# Designing a minibinder against Imm1

A phenylalanine in a glycine-rich loop is the most distinctive residue of our site on Imm1, an immunity protein from Pseudomonadota. The site also offers a small hydrophobic patch and several acidic side chains.

Target sequence: MSDVIFVVETEERALTVYPGEAEAVAYCEGLDVEAAVWLFWASDGSPLQPEFTIPNTRGGFIVGNGTYHLVPAAPDHHAPLSEALDEILRLEPNPFFGSLGDIRTHLRRDAG

Starting minibinder, 78 residues: NLAGLSPGERDAEERKQRRFIRYIAESFLRWLRAAAARSTPAELVRLFERELAASGLTDAEIIAVNERFLRIALREMQ

In silico complex, binder last:
């Protein structure tokens, strides 16, 4: 059983793997999440979306990050990771997977 | 802080800073639209000066926000 969270930086098409939700949320700040800089998946490749408990703040020249956690994404929010991998350009170094191919293998085993 | 970063890490930090400046510029545009709808020109200048003074932005950040604000405003007029 794995708790990893997969995260893509949408403009760079770079995939990162975090040990869990707490780490992913700590590194992906709320303003960027609201701006769709990051997309998230659970360890089985199912899409996740943010649910804010404290909204981001904006006021004149001041902005601030809110607080969120990850929940299953709405059906049309983004594709499962098995499909999204085709558009990913690189995997950032991480202790869980050595290549995008290893991630594909992992997703096939969970699907079966 | 930046001295210990690889070139790739420095690039990521610069992208993050550009996004932060953009978020401020977008917030200012929203504020300006609301303030302009409810204020005379003289009142608007005083409100702007007060808001900027309260922001704590450095001179360099103010310049960056203004440049980004103009880019956003021109794009939205298209």
């Amino acid at each position: 059983m794995s708790d990893v969270i997969f995260v893509v930086e949408t403009e760079e098409r770079a995939l990162t793997v975090y040990p869990g939700e707490a780490e992913a949320v700590a590194y992906c700040e709320g303003l960027d999440v609201e701006a769709a800089v990051w997309l998230f998946w659970a360890s089985d490749g199912s899409p996740l979306q943010p649910e804010f408990t404290i909204p981001n703040t904006r006021g004149g020249f001041i902005v601030g990050n809110g607080t969120y956690h990850l929940v299953p994404a709405a059906p049309d929010h983004h594709a499962p990771l098995s499909e999204a991998l085709d558009e990913i350009l690189r995997l950032e170094p991480n202790p869980f997977f050595g290549s995008l191919g290893d991630i594909r293998t992992h997703l096939r085993r969970d699907a079966g | 802080n930046l001295a210990g970063l690889s070139p790739g890490e420095r690039d990521a930090e610069e992208r993050k800073q550009r996004r932060f400046i953009r978020y401020i510029a977008e917030s200012f545009l929203r504020w300006l639209r609301a303030a302009a709808a409810r204020s005379t020109p003289a009142e608007l200048v005083r409100l702007f000066e007060r808001e900027l003074a309260a922001s704590g932005l450095t001179d360099a950040e103010i310049i960056a926000v203004n440049e980004r604000f103009l880019r956003i405003a021109l794009r939205e007029m298209q």

All structures and binding effects here are computed predictions, not experimental measurements.

That phenylalanine is target F61, and the binder's three helices gather around it. Helix 1 also lays Y23 against target L31, D32 and A35, while binder R15 and R19 form salt bridges with target acids. Each round makes swaps in the running best, initially the starting binder.

## Round 1: A12R, F20Y

Binder A12 has no lasting contact, and F20 rests on target V63. Introduced into the running best, A12R and F20Y produce a predicted gain in binding, and both are kept. Y20 stays on target V63, while R12 only grazes target Y27. Added positive charge may suit this acidic region, but neither swap is tested alone.

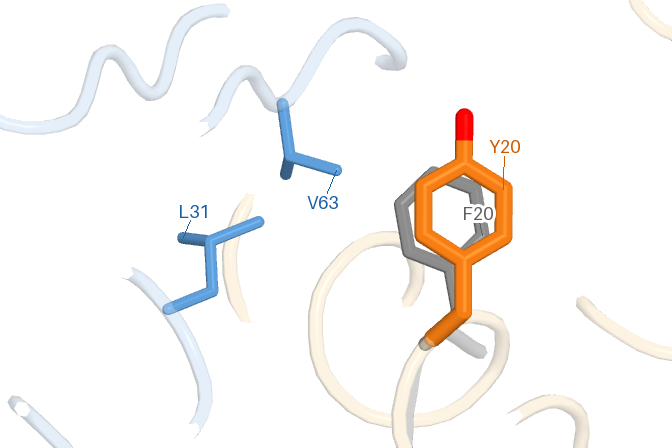
F20Y beside target L31 and V63, with the old side chain gray, the new one orange and target residues blue. Here and below, any dashes link polar atoms that lie close in one sampled model; the discussion ignores those that don't recur across predictions.

## Round 2: I24S, E51D, A60P

Binder I24 lies against target F61 and V63, E51 skims the same loop, and A60 has no steady partner. Swapped in together, I24S, E51D and A60P greatly boost predicted binding, and all carry forward.

S24 touches the loop only lightly, D51 meets target F61, and P60 remains unengaged. Binder W31 now reaches target F61 as binder V65 leaves it, and binder Y20 gains target L31. A smaller residue at 24 may let the loop settle differently, though the credit belongs to the group.

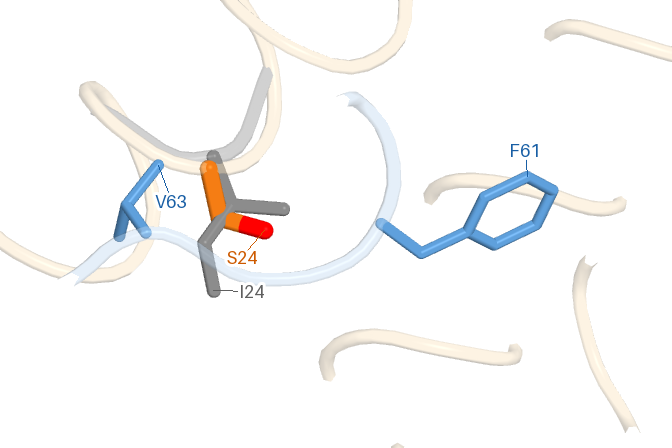
I24S beside target F61 and V63.

## Round 3: R12K, F48A, S55M

Binder R12 now forms a salt bridge with target E92, while F48 and S55 contact target F61. With R12K, F48A and S55M, modelled binding weakens sharply. K12 keeps the bridge and M55 adds target I62, but A48 hardly reaches F61. Removing an aromatic ring plausibly leaves a gap in the binder's pocket.

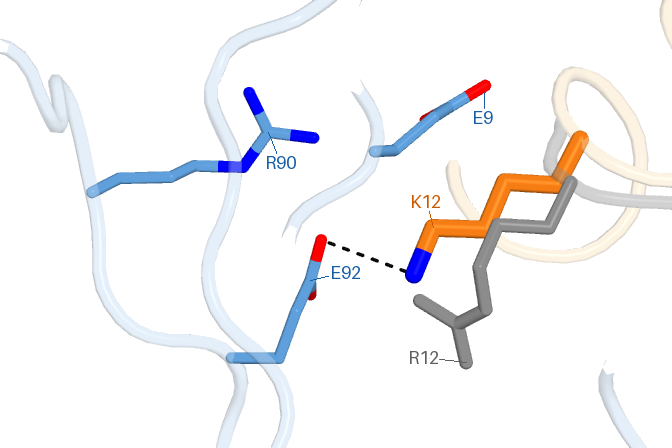
R12K with target E9, R90 and E92.

## Round 4: R15I, F28Y

Binder R15 pairs with target E9 and E12; F28 rests on target F61 and shares a backbone hydrogen bond with target G60. The binder is modified through R15I and F28Y, and its predicted affinity falls steeply. No reliable bound structure emerges. Lost salt bridges or a poorly accommodated hydroxyl could be responsible.

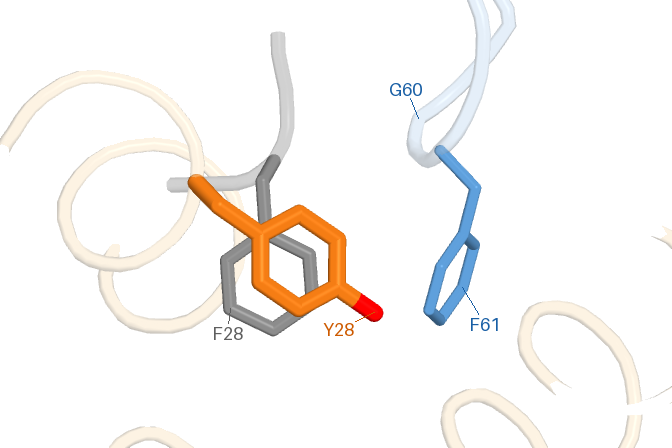
F28Y laid onto the earlier design's pose, with target G60 and F61.

## Round 5: R12K, D51I, L52F

Binder R12 pairs with target E92, and D51 and L52 touch target F61. In the running best, R12K, D51I and L52F produce a large predicted loss in binding. Each new residue keeps its partner, but binder R19 loses its bridge to target E9, and binder K16 its packing against target E29. Extra bulk in the pocket may shift helix 1.

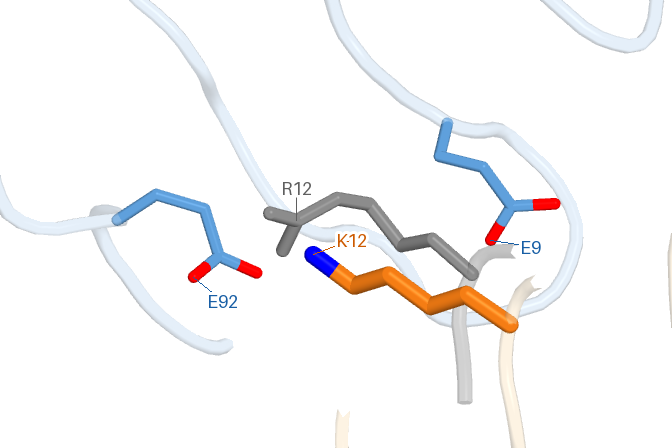
R12K with target E9 and E92.

## Round 6: D51M, L52M, L57Y, N66M

Binder D51, L52 and L57 contact target F61, which N66 brushes; L57 also meets target I62. Swapped in, D51M, L52M, L57Y and N66M severely impair computed binding. All the replacements contact F61, but Y57 misses I62, and binder R15 loses its bridge to target E12. Simply surrounding the ring with larger side chains appears insufficient.

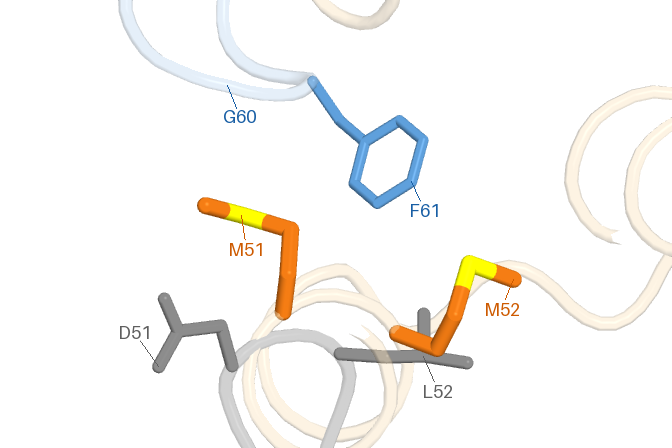
D51M and L52M with target G60 and F61, the old binder laid onto the new pose.

## Round 7: R12K, Y23H

Binder R12 bridges to target E92, while Y23 covers target L31, D32 and A35 and hydrogen-bonds to D32. With R12K and Y23H, predicted binding weakens. H23 retains L31 and the hydrogen bond but loses the other packing, and K12 forms no bridge. The smaller ring probably covers this patch less well, though either loss could matter.

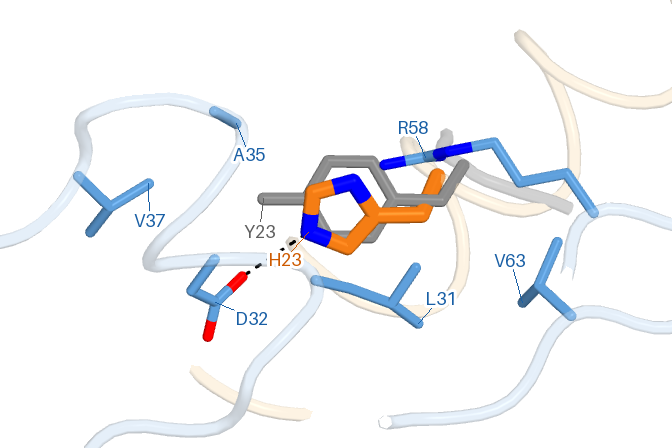
Y23H among target L31, D32, A35, V37, R58 and V63.

## Round 8: R12W, R19L, E26L, L52R

Binder R12 pairs with target E92, and R19 with target E9 and D32. Binder E26 grazes target R58, and L52 contacts target F61. Modified through R12W, R19L, E26L and L52R, the binder drops far in expected affinity. Its placement becomes uncertain. Likely liabilities are the removal of salt bridges and a new charge in a hydrophobic pocket.

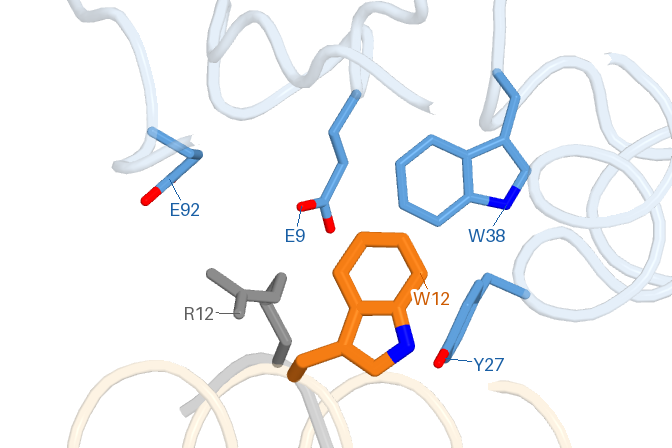
R12W laid onto the earlier design's pose, with target E9, Y27, W38 and E92.

## Round 9: Y20H, S27A

Binder Y20 lies on target L31 and V63 and hydrogen-bonds to the V63 backbone; S27 bonds to the backbone of target G60. Introduced together, Y20H and S27A produce essentially no net change in predicted binding, and neither is kept. Both new residues make only glancing contacts. The lost hydrogen bonds may be worth little, or a new contact between binder W31 and target G60 may compensate.

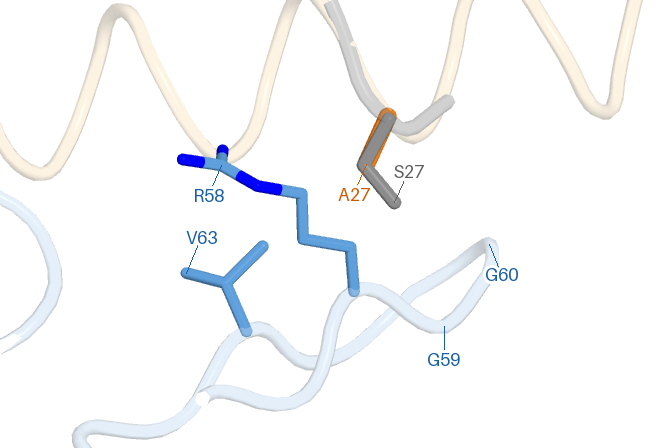
S27A beside target R58, G59, G60 and V63.

## Round 10: R12A, Y23R, D51E

Binder R12 engages target E92, Y23 covers the patch around target D32, and D51 touches target F61. Swapped into the running best, R12A, Y23R and D51E strongly impair modelled binding. A12 cannot form the bridge, while E51 keeps F61. R23 pairs with D32 but gives up target A35 and sits near target R58, so repulsion may add to the cost of the lost contacts.

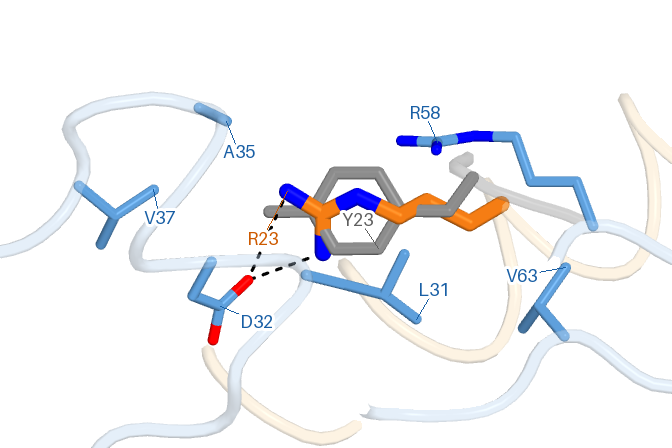
Y23R among target L31, D32, A35, V37, R58 and V63.

## Round 11: R15H, Y20I, Y23Q, S27E

Binder R15 pairs with target E9 and E12, Y20 and Y23 share target L31, and S27 bonds to target G60. With R15H, Y20I, Y23Q and S27E, computed binding weakens greatly. The complex is too uncertain for contacts to be read. Stripping aromatic rings while making helix 1 more negative probably suits this acidic site poorly.

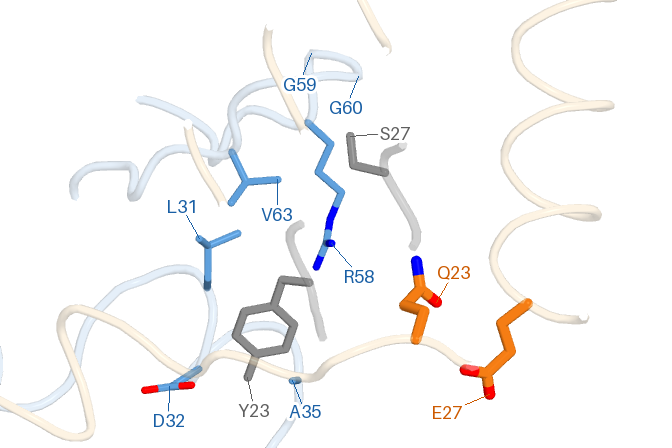
Y23Q and S27E laid onto the earlier design's pose, with target L31, D32, A35, R58 and G60.

## Round 12: Y20W, S24W, L52I, S55W

Binder Y20 contacts target L31 and V63, while L52, S55 and, faintly, S24 touch target F61. The binder takes on Y20W, S24W, L52I and S55W, and its predicted affinity falls sharply. W20 hydrogen-bonds to target E29 and W24 to the F61 backbone; I52 keeps F61, and W55 reaches target I62 as binder L57 loses it. These contacts do not explain the loss, although crowding is possible.

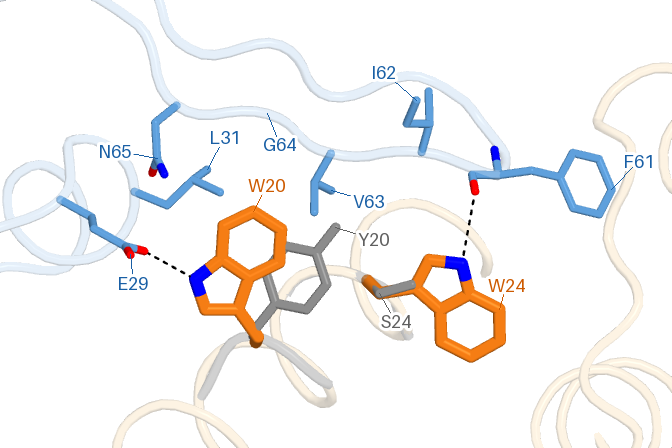
Y20W and S24W with target E29, L31, F61, I62 and V63.

## Round 13: E26Y, S27Q, F28Y, F48R

Binder E26 brushes target R58, S27 and F28 bond to target G60, and F28 and F48 contact target F61. Introduced together, E26Y, S27Q, F28Y and F48R produce a large loss in predicted binding. No dependable arrangement of the pair results. Making the pocket's aromatic walls polar or charged may disrupt it.

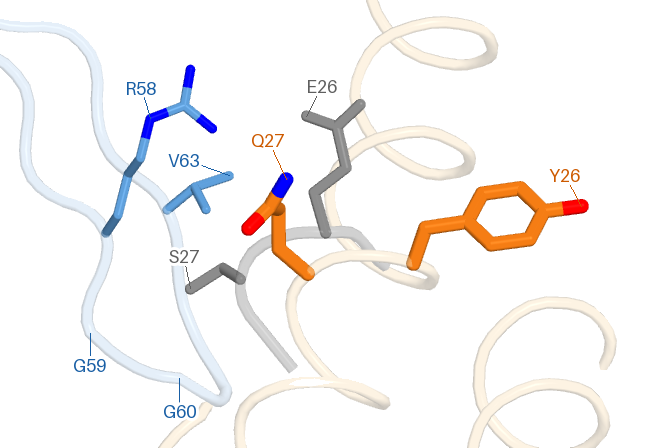
S27Q and E26Y laid onto the earlier design's pose, with target R58, G59, G60 and V63.

## Round 14: R30A, L57V

Binder R30 sits near the like-charged target R58, and L57 spans target F61 and I62. Swapped in, R30A and L57V impair expected binding. A30 removes the charge conflict and grazes target G59, while V57 holds only I62. Losing reach to F61 may outweigh any electrostatic relief.

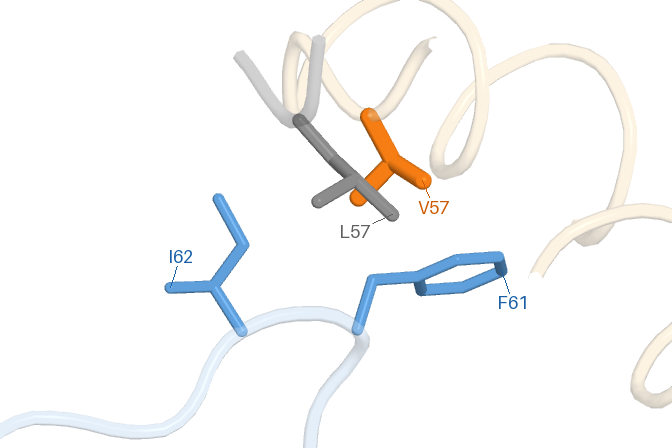
L57V beside target F61 and I62.

## Round 15: R12E, Y20W, F28Y

Binder R12 pairs with target E92, Y20 lies on target L31 and V63, and F28 engages target G60 and F61. With R12E, Y20W and F28Y, predicted binding weakens drastically. The binder cannot be placed reliably. Charge reversal near E92 is a plausible cause, though the enlarged aromatics may contribute.

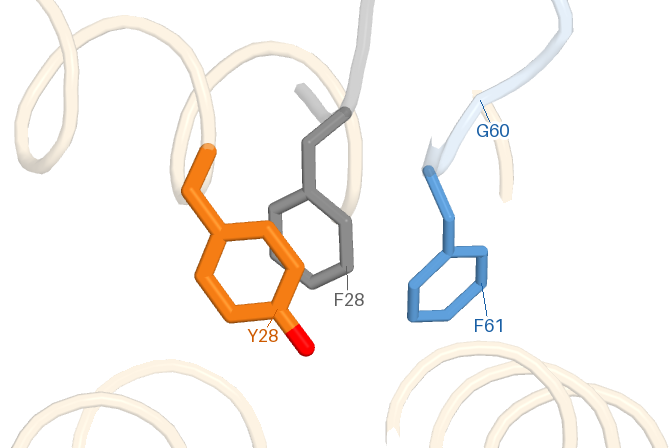
F28Y laid onto the earlier design's pose, with target G60 and F61.

## Round 16: Q17R, Y20H, D51E, N66Y

Binder Q17 has no steady partner, Y20 contacts target L31 and V63, and D51 rests on target F61, which N66 only brushes. The binder is modified through Q17R, Y20H, D51E and N66Y, and its predicted affinity rises, so all four are kept.

Y66 both lies against F61 and hydrogen-bonds to its backbone. E51 keeps F61, H20 skims V63, and R17 remains unpaired. Binder S27 now bonds to the backbone of target R58 and G59, and the hydrogen bonds to target G60 disappear. Y66 is an attractive explanation, but it is not isolated, and R17 could add long-range attraction.

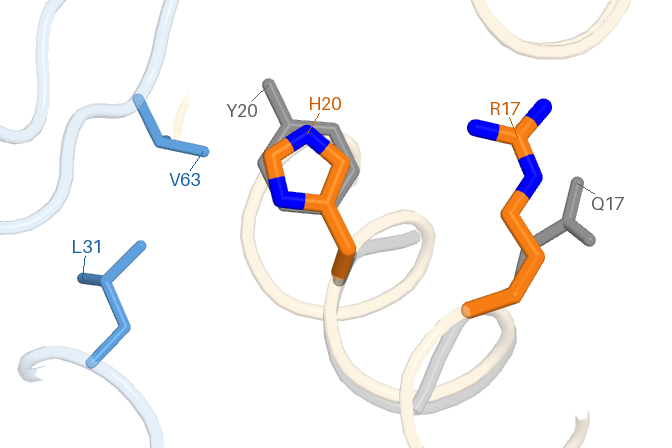
Y20H and Q17R with target L31 and V63.

## The resulting binder

The best design overall comes from round 16: NLAGLSPGERDREERKRRRHIRYSAESFLRWLRAAAARSTPAELVRLFERELAASGLTDPEIIAVYERFLRIALREMQ

It differs from the start by A12R, Q17R, F20H, I24S, A60P and N66Y. Its predicted binding is far stronger, and its interface is modelled with confidence.

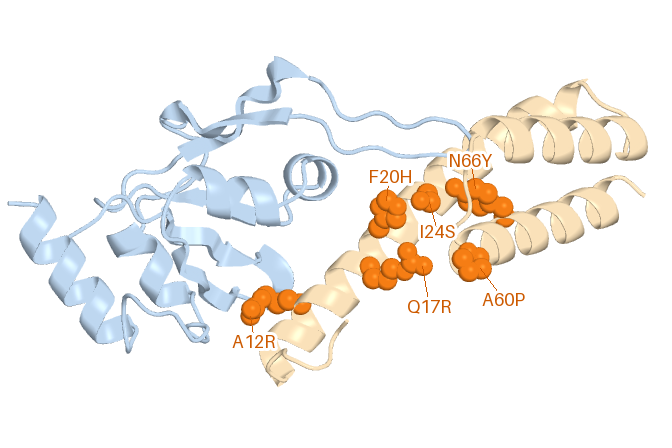
The final complex, with the target pale blue, the binder pale orange and side chains that differ from the start as orange spheres.

## What Imm1 wants from a binder

The predictions favor a fitted, largely hydrophobic pocket for target F61, lined by binder F28, W31, F48, L52 and Y66, with L57 against target I62. Small serines at binder 24 and 55 and either acid at 51 are compatible with it.

Along binder helix 1, they favor positive side chains facing target acids: R12 to E92, R15 to E9 and E12, K16 to E29, and R19 to E9 and D32. Binder Y23 supplies both a ring for target L31 and A35 and a hydrogen bond to target D32. Binder positions 20 and 27 tolerate smaller residues.

The predictions disfavor designs that remove those positive charges, replace Y23, or hollow out, charge or overfill the pocket. Every variant with F28Y or a swap at L52 fares far worse. Because swaps always come in groups, each preference for a single position remains an inference.